# Antibody Fv design against a Turicibacter DUF1659 domain-containing protein

Target sequence: MQDIYDRKLSIYLTAGQDDEGKDIVKAKSFSNVRLDTTDEELSQFAEKYVALSSGTHTKSVVADYRML

Starting Fv (heavy H: and light L:, each numbered sequentially; target residues take no prefix): VH: EVQLVQSGAEVKKPGSSVKVSCKASGGSFSRSLFSWVRQAPGQGLEWMGVINLYDGEINYAQKFQGRVTITADESTSTAYMELSSLRSEDTAVYYCARMGPPNEEGHSVYWGQGTLVTVSS VL: NFMLTQPHSVSESPGKTVTISCTRSSGSFEFSLVQWYQQRPGSAPTTVIYENDDRPSGVPDRFSGSIDSSSNSASLTISGLKTEDEADYYCQSLHYLSLYSVFGGGTKLTVL

Structure prediction before any mutation:
């Protein structure tokens, strides 16, 4: 079912504050995610990536691209 | 700016040990990955191992398991690599390399200048 | 336990584009961070790409990195070639969970 041909993972982290004291949020994206990778595996990867960061993890997003 | 300064060149006899230092400045020392990589004359880069200063985890390449020890001293911001039971084929330039924390100035991989270790009888 | 294979040498004219491949012998680049290093004779390596496709400050945007899952390859692309780009180039795969690394054998880039 689903003709998914590509999957990307984006990890969002705070990266300091702007001049008004508001958090700046940036993403690091990974475009080489296998289509059979589980959410648990992706969460473990994101958790390890975040653990080396000085920022705060705000979210992780999985984007699936499908044919119509 | 991140800088890594390594100890000076050494000449060693077979069977001895060498300990190379790598002093870091210009970035967070903790929350970093420090790798050791060597390059024999005319050859490519060869990974030896890594210390993760965030959690203290250390991993060595299988080839060097049992002969290499990687350590760090946070109080001096210095990483160390010791290679024992030296052989002539261990003659190489030894590099440290540091990957800093994501989302900080200085994130990327920075290299030390290299330390030539010559093993000869 | 895998190898990264790079072409031994590549050459191209100034102003043109070159792509240097880094092909994995087994497994995938998933959970890997790919770096590319430039090394001139007598000098330490310097980083031109880290974490698959990021450039360090000071590296021009004509350097780009990518991963193609279908060919199981990472690539370094250098457009607008300059004679100063002549150097050896190494790929490195760092597995982010285990922190093990593998280096490719290196590619000598000649700019004619």
């Amino acid at each position: 079912m689903q003709d998914i041909y590509d999957r990307k993972l984006s990890i969002y982290l705070t990266a300091g504050q702007d001049d008004e004291g508001k958090d700046i949020v940036k993403a690091k994206s990974f475009s080489n995610v296998r289509l059979d990778t589980t959410d648990e595996e992706l969460s473990q990867f994101a958790e390890k990536y975040v653990a080396l960061s000085s920022g705060t993890h705000t979210k992780s997003v999985v984007a699936d691209y499908r044919m119509l | 700016e991140v800088q890594l300064v390594q100890s000076g060149a050494e000449v060693k006899k077979p069977g001895s040990s060498v300990k190379v230092s790598c002093k870091a400045s210009g970035g967070s020392f903790s929350r970093s990955l420090f790798s050791w990589v060597r390059q024999a004359p005319g050859q490519g880069l060869e990974w030896m191992g890594v210390i993760n200063l965030y959690d203290g985890e250390i991993n060595y390449a299988q080839k060097f398991q049992g002969r290499v020890t990687i350590t760090a001293d946070e109080s001096t911001s210095t990483a160390y690599m010791e290679l024992s039971s030296l052989r002539s084929e261990d003659t190489a330039v030894y590099y440290c390399a540091r990957m800093g924390p994501p989302n900080e100035e200085g994130h990327s991989v920075y290299w030390g200048q290299g330390t030539l270790v010559t093993v000869s009888s | 336990n895998f190898m990264l294979t790079q072409p031994h040498s590549v050459s191209e004219s100034p102003g043109k584009t070159v792509t240097i491949s880094c092909t994995r012998s087994s497994g995938s680049f998933e959970f890997s961070l790919v770096q590319w290093y430039q090394q001139r004779p007598g000098s330490a390596p310097t980083t031109v790409i880290y974490e698959n496709d990021d450039r360090p400050s000071g590296v021009p945007d004509r350097f780009s990195g990518s991963i193609d899952s279908s060919s199981n390859s990472a690539s370094l692309t250098i457009s607008g070639l300059k004679t100063e780009d002549e150097a050896d180039y190494y790929c490195q795969s760092l597995h982010y969970l285990s922190l093990y690394s593998v280096f490719g054998g290196g590619t000598k880039l000649t700019v004619l």

All structures and effects on binding are computed predictions, not measurements.

## The light-chain loops and the target helix

The first mutant combines L:D54L and L:Y96H. In the starting design, L:D54 in CDR-L2 forms a salt bridge with K28 on a target strand, and L:Y96 in CDR-L3 rests against F45 on a helix. The calculation disfavors the pair. It yields no reliable bound structure, so the cost of removing the charge or placing a more polar ring beside F45 can only be inferred.

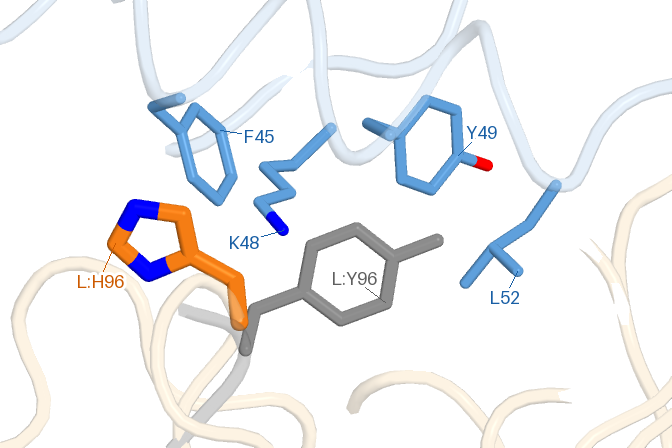
L:Y96H beside F45, K48, Y49 and L52, with the old side chain gray, the new one orange and target residues blue. Throughout, dashed lines are the polar contacts of just the one model drawn; only those that persist from model to model count as bonds in the text.

Again from the starting design, H:L33D replaces a CDR-H1 leucine lying against L52, while L:F29I changes a CDR-L1 residue with no stable target contact. This mutant is disfavored and set aside. The aspartate only grazes L52, and the H:D55 salt bridge to K48 is lost, despite new light-chain contacts with N32 and L52. A carboxylate is probably a poor partner for the nonpolar L52 side chain.

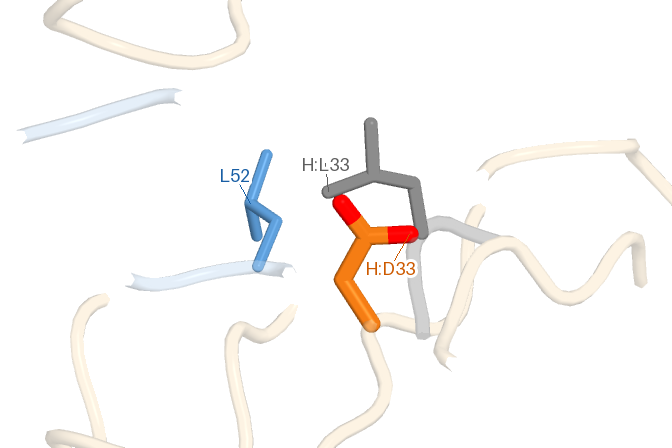
H:L33D next to L52.

L:E30V and L:Y96L come next. L:E30 in CDR-L1 lies against V33 and R34, forms a salt bridge with R34, and hydrogen-bonds to T37 and the R34 backbone; L:Y96 touches F45. The calculation favors this mutant, which becomes the best design so far. Valine keeps only the V33 contact, but L:L96 nestles among F45, K48, Y49 and L52, and neighboring L:L97 reaches Q44. Broader nonpolar packing along the helix plausibly outweighs the lost polar bonds, though neither substitution is tested alone.

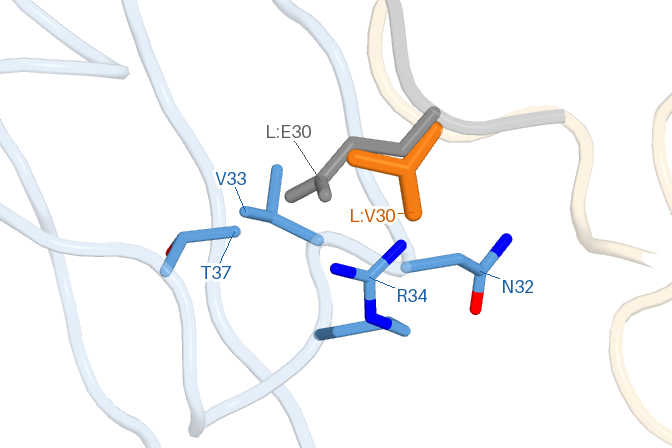
L:E30V with N32, V33, R34 and T37.

On that background, L:D53W replaces a CDR-L2 aspartate paired with K28, and L:L96I swaps the helix-facing leucine for its isomer. The result is strongly disfavored. Tryptophan gives up the salt bridge and leans on F30, while L:E51 picks up a bridge to K28. Isoleucine touches the same residues as leucine. Bulk at L:53 or beta-branching at L:96 may fit poorly, but the contacts do not explain so large a drop.

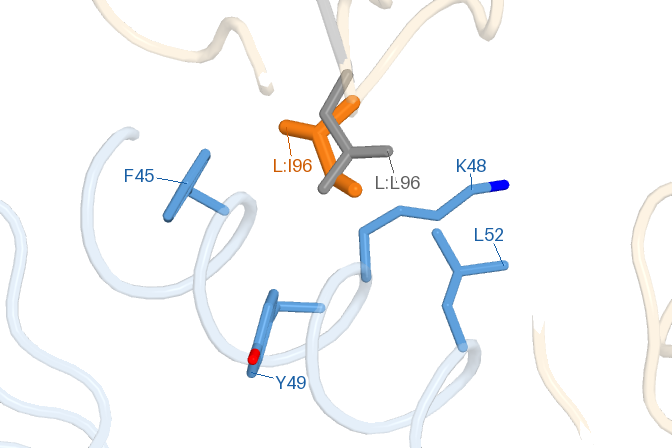
L:L96I among F45, K48, Y49 and L52.

H:E104D shortens a CDR-H3 glutamate that just brushes S54, and L:D53E lengthens the aspartate paired with K28. The calculation is essentially indifferent, and neither is kept. H:D104 has no stable contact and L:L97 slips off K48, but L:E53 preserves the salt bridge. K28 appears to accept an acid of either length here.

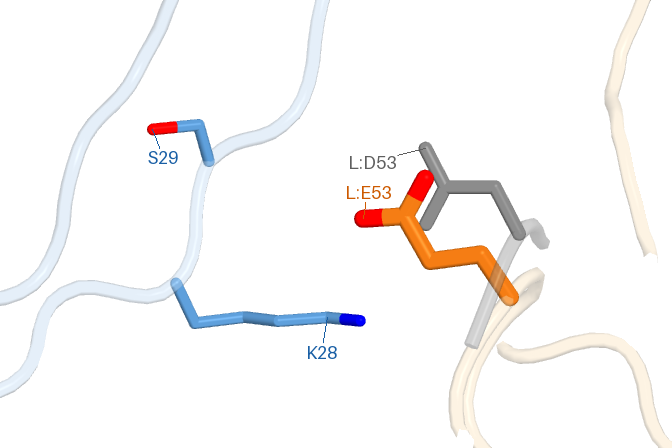
L:D53E near K28 and S29.

## The helix face from E41 to L52

The next mutant carries H:R31M, H:Y54N and H:G100L. H:R31 in CDR-H1 hydrogen-bonds to the backbone of A51 and S53, H:Y54 in CDR-H2 covers A51, and H:G100 in CDR-H3 skims L52. It is neither favored nor disfavored, leaving the best design so far unchanged. Methionine settles against S54, asparagine only brushes A51 and L52, and leucine finds no lasting partner. The methionine contact and a new hydrogen bond from the L:L97 backbone to K48 may offset the losses.

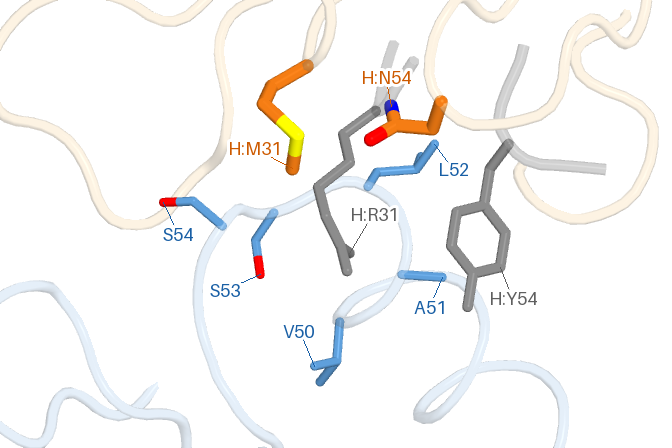
H:R31M and H:Y54N along the target stretch from V50 to S54.

H:Y54M replaces the ring on A51, while L:L96K and L:L97E replace the leucines that together cover Q44, F45, K48, Y49 and L52. The calculation disfavors this combination by a wide margin and cannot place the binder with confidence. A likely cause is the cost of stripping water from charged groups where leucines met the helix, although H:Y54M may contribute.

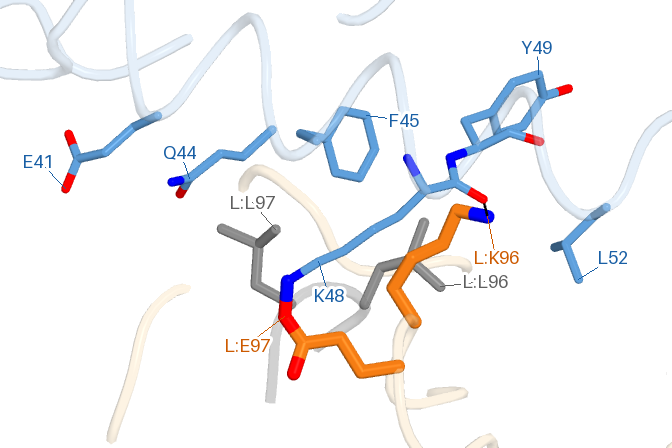
L:L96K and L:L97E with E41, Q44, F45, K48, Y49 and L52.

H:G100N adds a side chain where glycine skims L52, and L:L96F puts a ring where leucine meets F45, K48, Y49 and L52. The pair is disfavored. Phenylalanine keeps those neighbors, asparagine makes no stable contact, and contacts with S53 and F45 are gained elsewhere. These changes do not account for the result; the ring may fit less well, or CDR-H3 may need the flexibility of glycine.

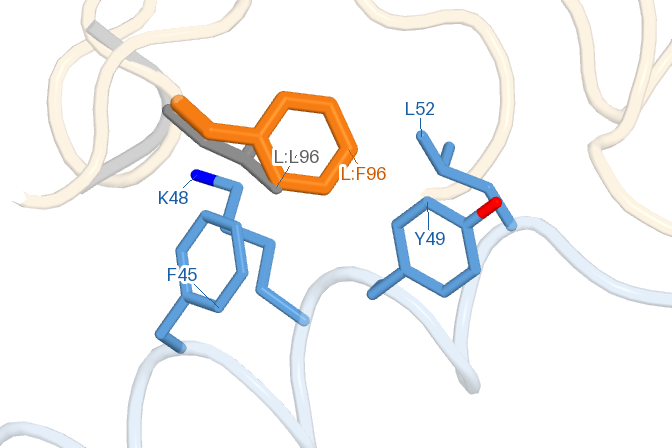
L:L96F facing F45, K48, Y49 and L52.

H:L33Y and H:P101H alter residues that sit against L52, and L:N52Y enlarges a CDR-L2 residue at the edge of F30. The calculation disfavors the mutant. H:Y33 still meets L52 and L:Y52 now rests on F30, but H:H101 only grazes L52 and S54, and L:L97 loses K48. Looser packing on the helix may cost more than the F30 contact returns.

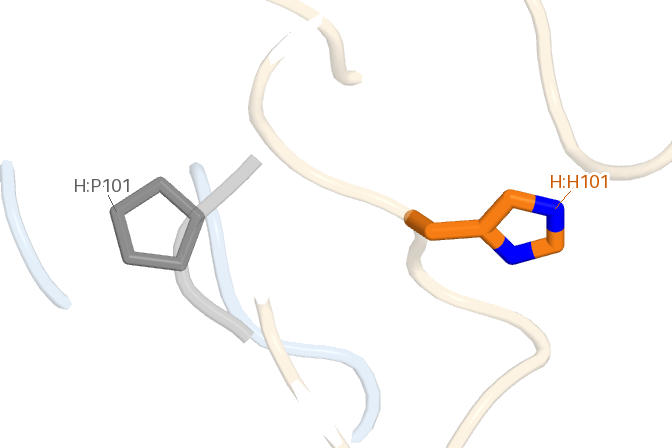
H:P101H with the old binder overlaid on the new pose and no target residue near enough to draw.

L:F31Y adds a hydroxyl to the CDR-L1 ring seated among T37, E41, L42 and F45, while L:D54W replaces an acid paired with K28. This pair is disfavored by the calculation. Tyrosine retains E41 and F45 but loses T37 and L42, and tryptophan lies along K28 without complementing its charge. Either a poorly accommodated hydroxyl or the missing salt bridge could be responsible.

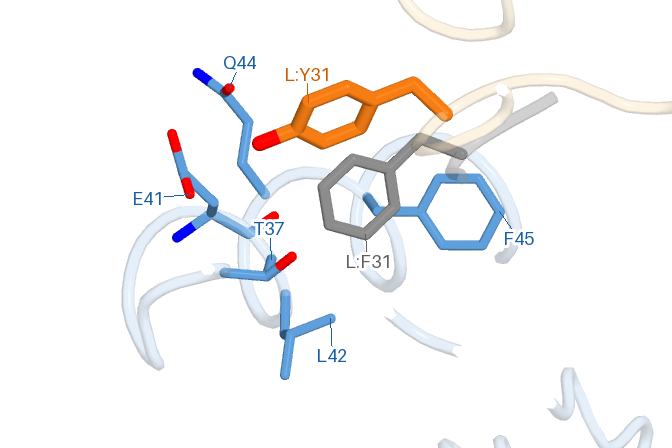
L:F31Y with T37, E41, L42, Q44 and F45.

## The heavy-chain loops and CDR-L1

Within CDR-H3, H:P101F replaces the proline against L52, and H:E104G removes the side chain brushing S54. The calculation favors the pair, and both join L:E30V and L:Y96L in the best design so far. Phenylalanine spreads over Y49, L52 and S53, and its backbone hydrogen-bonds to S53 and to the backbone of L52. Glycine makes no stable contact. Fuller coverage of the helix end is a plausible reason, perhaps helped by a more flexible loop.

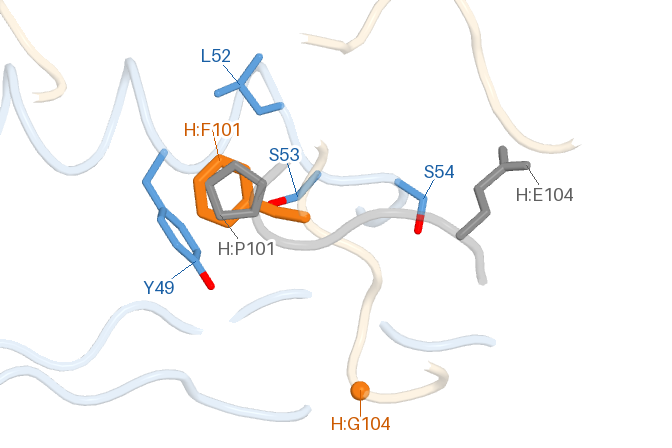
H:P101F and H:E104G near Y49, L52, S53 and S54.

From this design, H:L33R changes the leucine on L52, H:Y54V the tyrosine on A51, and L:F31Y the ring among T37, E41, L42 and F45. The mutant is heavily disfavored. Arginine stays against L52 and bonds to its backbone, but valine loses A51 and tyrosine keeps only F45. The binder shifts, gaining hydrogen bonds to N32 while H:R31 loses its bonds to the backbone of V50, A51 and S53. Disturbing both ends of the helix probably underlies the large penalty.

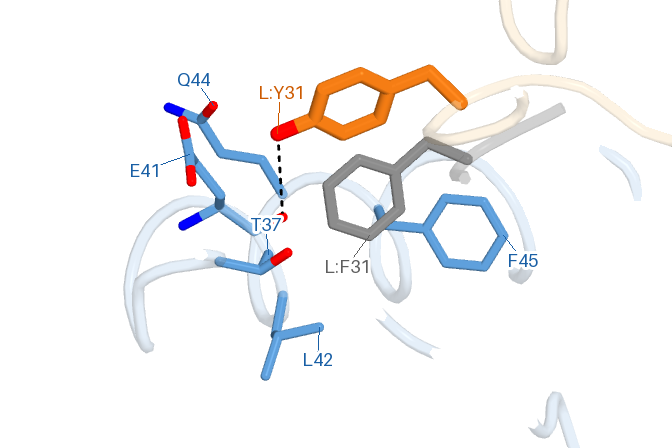
L:F31Y shown against T37, E41, L42, Q44 and F45.

H:G104E restores glutamate at a position without a stable contact, and L:F31G removes the ring that touches T37, E41, L42 and F45. The calculation disfavors this combination. Glutamate hydrogen-bonds to S54, but L:G31 hardly reaches F45. H:R31 also loses its bonds to V50 and A51, and H:D55 its bridge to K48. The space left by the phenyl ring is the likelier cause.

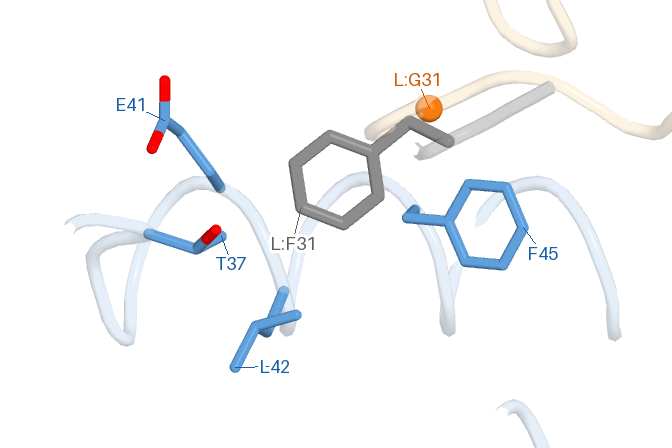
L:F31G with T37, E41, L42 and F45.

H:M99F, at a CDR-H3 position with no lasting contact, comes with the reversions H:F101P and L:V30E. Beforehand, H:F101 covers Y49, L52 and S53, and L:V30 touches R34. The calculation shows no real preference, so the best design so far stands. H:F99 reaches L52, proline contacts L52, S53 and S54, and glutamate regains hydrogen bonds to T37 and the R34 backbone. The new ring may compensate for the one removed, and valine at L:30 seems dispensable in this setting.

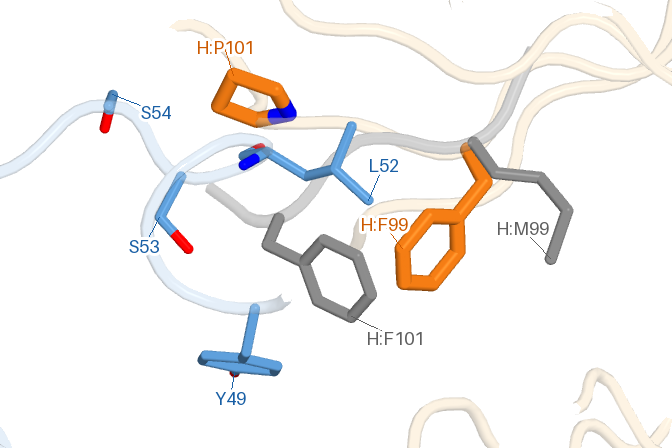
H:F101P and H:M99F beside Y49, L52, S53 and S54.

H:N52D changes a CDR-H2 asparagine at the fringe of K48 and L52, H:P102F a CDR-H3 proline that grazes S54, and L:S98T a CDR-L3 serine with no stable contact. The mutant is favored by the calculation, and all three substitutions are carried forward. H:D52 forms a salt bridge with K48, whereas H:F102 and L:T98 have no lasting partners. Hydrogen bonds from H:R31 to V50 and from H:F101 to S53 disappear. The added charge pair is the most direct explanation, though effects on loop shape cannot be excluded.

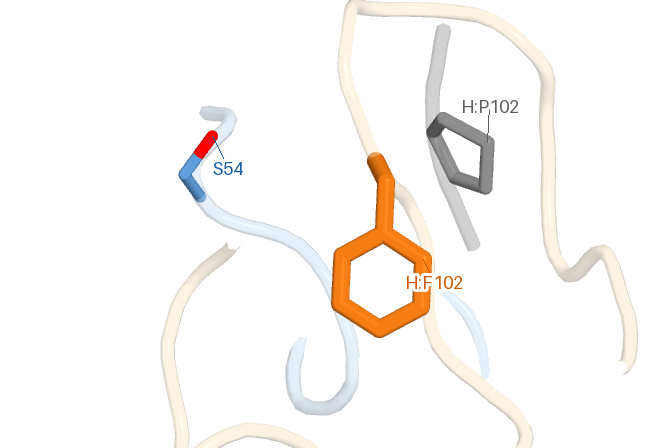
H:P102F near S54.

H:M99H replaces a methionine with no stable target contact, and H:G104E a glycine whose backbone now hydrogen-bonds to K26. The calculation rates the mutant about level with the best design so far, and it is not adopted. Histidine stays unengaged, while glutamate trades the K26 bond for one to S54. Other CDR-H3 residues gain hydrogen bonds to Y49, S53 and S54, which may do little more than replace bonds to water.

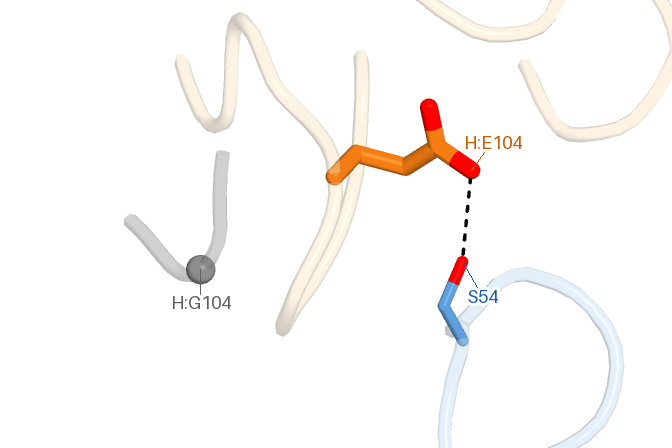
H:G104E near S54, with the old binder overlaid on the new pose.

## The whole interface

The best design overall carries H:N52D, H:P101F, H:P102F, H:E104G, L:E30V, L:Y96L and L:S98T. The calculation strongly favors it over the starting design and predicts its interface with confidence.

Final Fv: VH: EVQLVQSGAEVKKPGSSVKVSCKASGGSFSRSLFSWVRQAPGQGLEWMGVIDLYDGEINYAQKFQGRVTITADESTSTAYMELSSLRSEDTAVYYCARMGFFNGEGHSVYWGQGTLVTVSS VL: NFMLTQPHSVSESPGKTVTISCTRSSGSFVFSLVQWYQQRPGSAPTTVIYENDDRPSGVPDRFSGSIDSSSNSASLTISGLKTEDEADYYCQSLHLLTLYSVFGGGTKLTVL

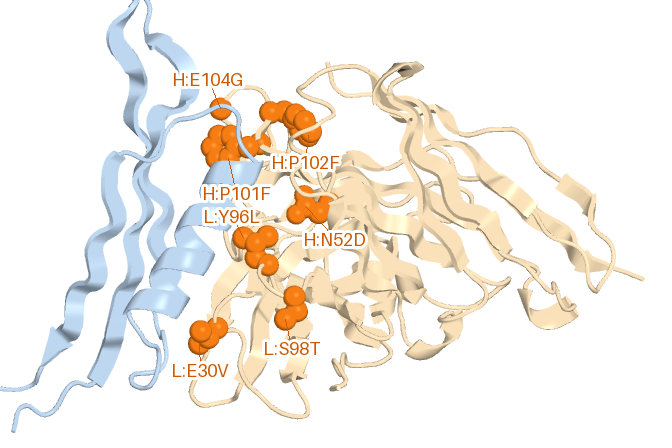
The final complex, with the target pale blue, the binder pale orange and side chains that differ from the start as orange spheres.

The predictions favor nonpolar coverage of the target helix. Phenylalanine at L:31 fits among T37, E41, L42 and F45, leucines at L:96 and L:97 cover Q44, F45, K48 and Y49, and leucine at H:33 meets L52. Near the helix end, H:F101 contacts L13, Y49 and S53, although proline there is tolerated in a mutant that also carries H:F99. H:Y54 rests on A51, while H:R31 and H:H107 hydrogen-bond to the target backbone.

Around this core, the predictions favor acids facing the target's lysines: H:D52 and H:D55 at K48, and L:D53 and L:D54 at K28, with glutamate tolerated at L:53. Extra hydrogen bonds near S54 bring no evident predicted gain.

The disfavored mutants suggest avoiding charge at H:33, L:96 and L:97, tyrosine or glycine at L:31, rings or isoleucine at L:96, and nonpolar replacements for the acids at K28. Because every mutant changes several residues, each of these preferences is an inference from combinations.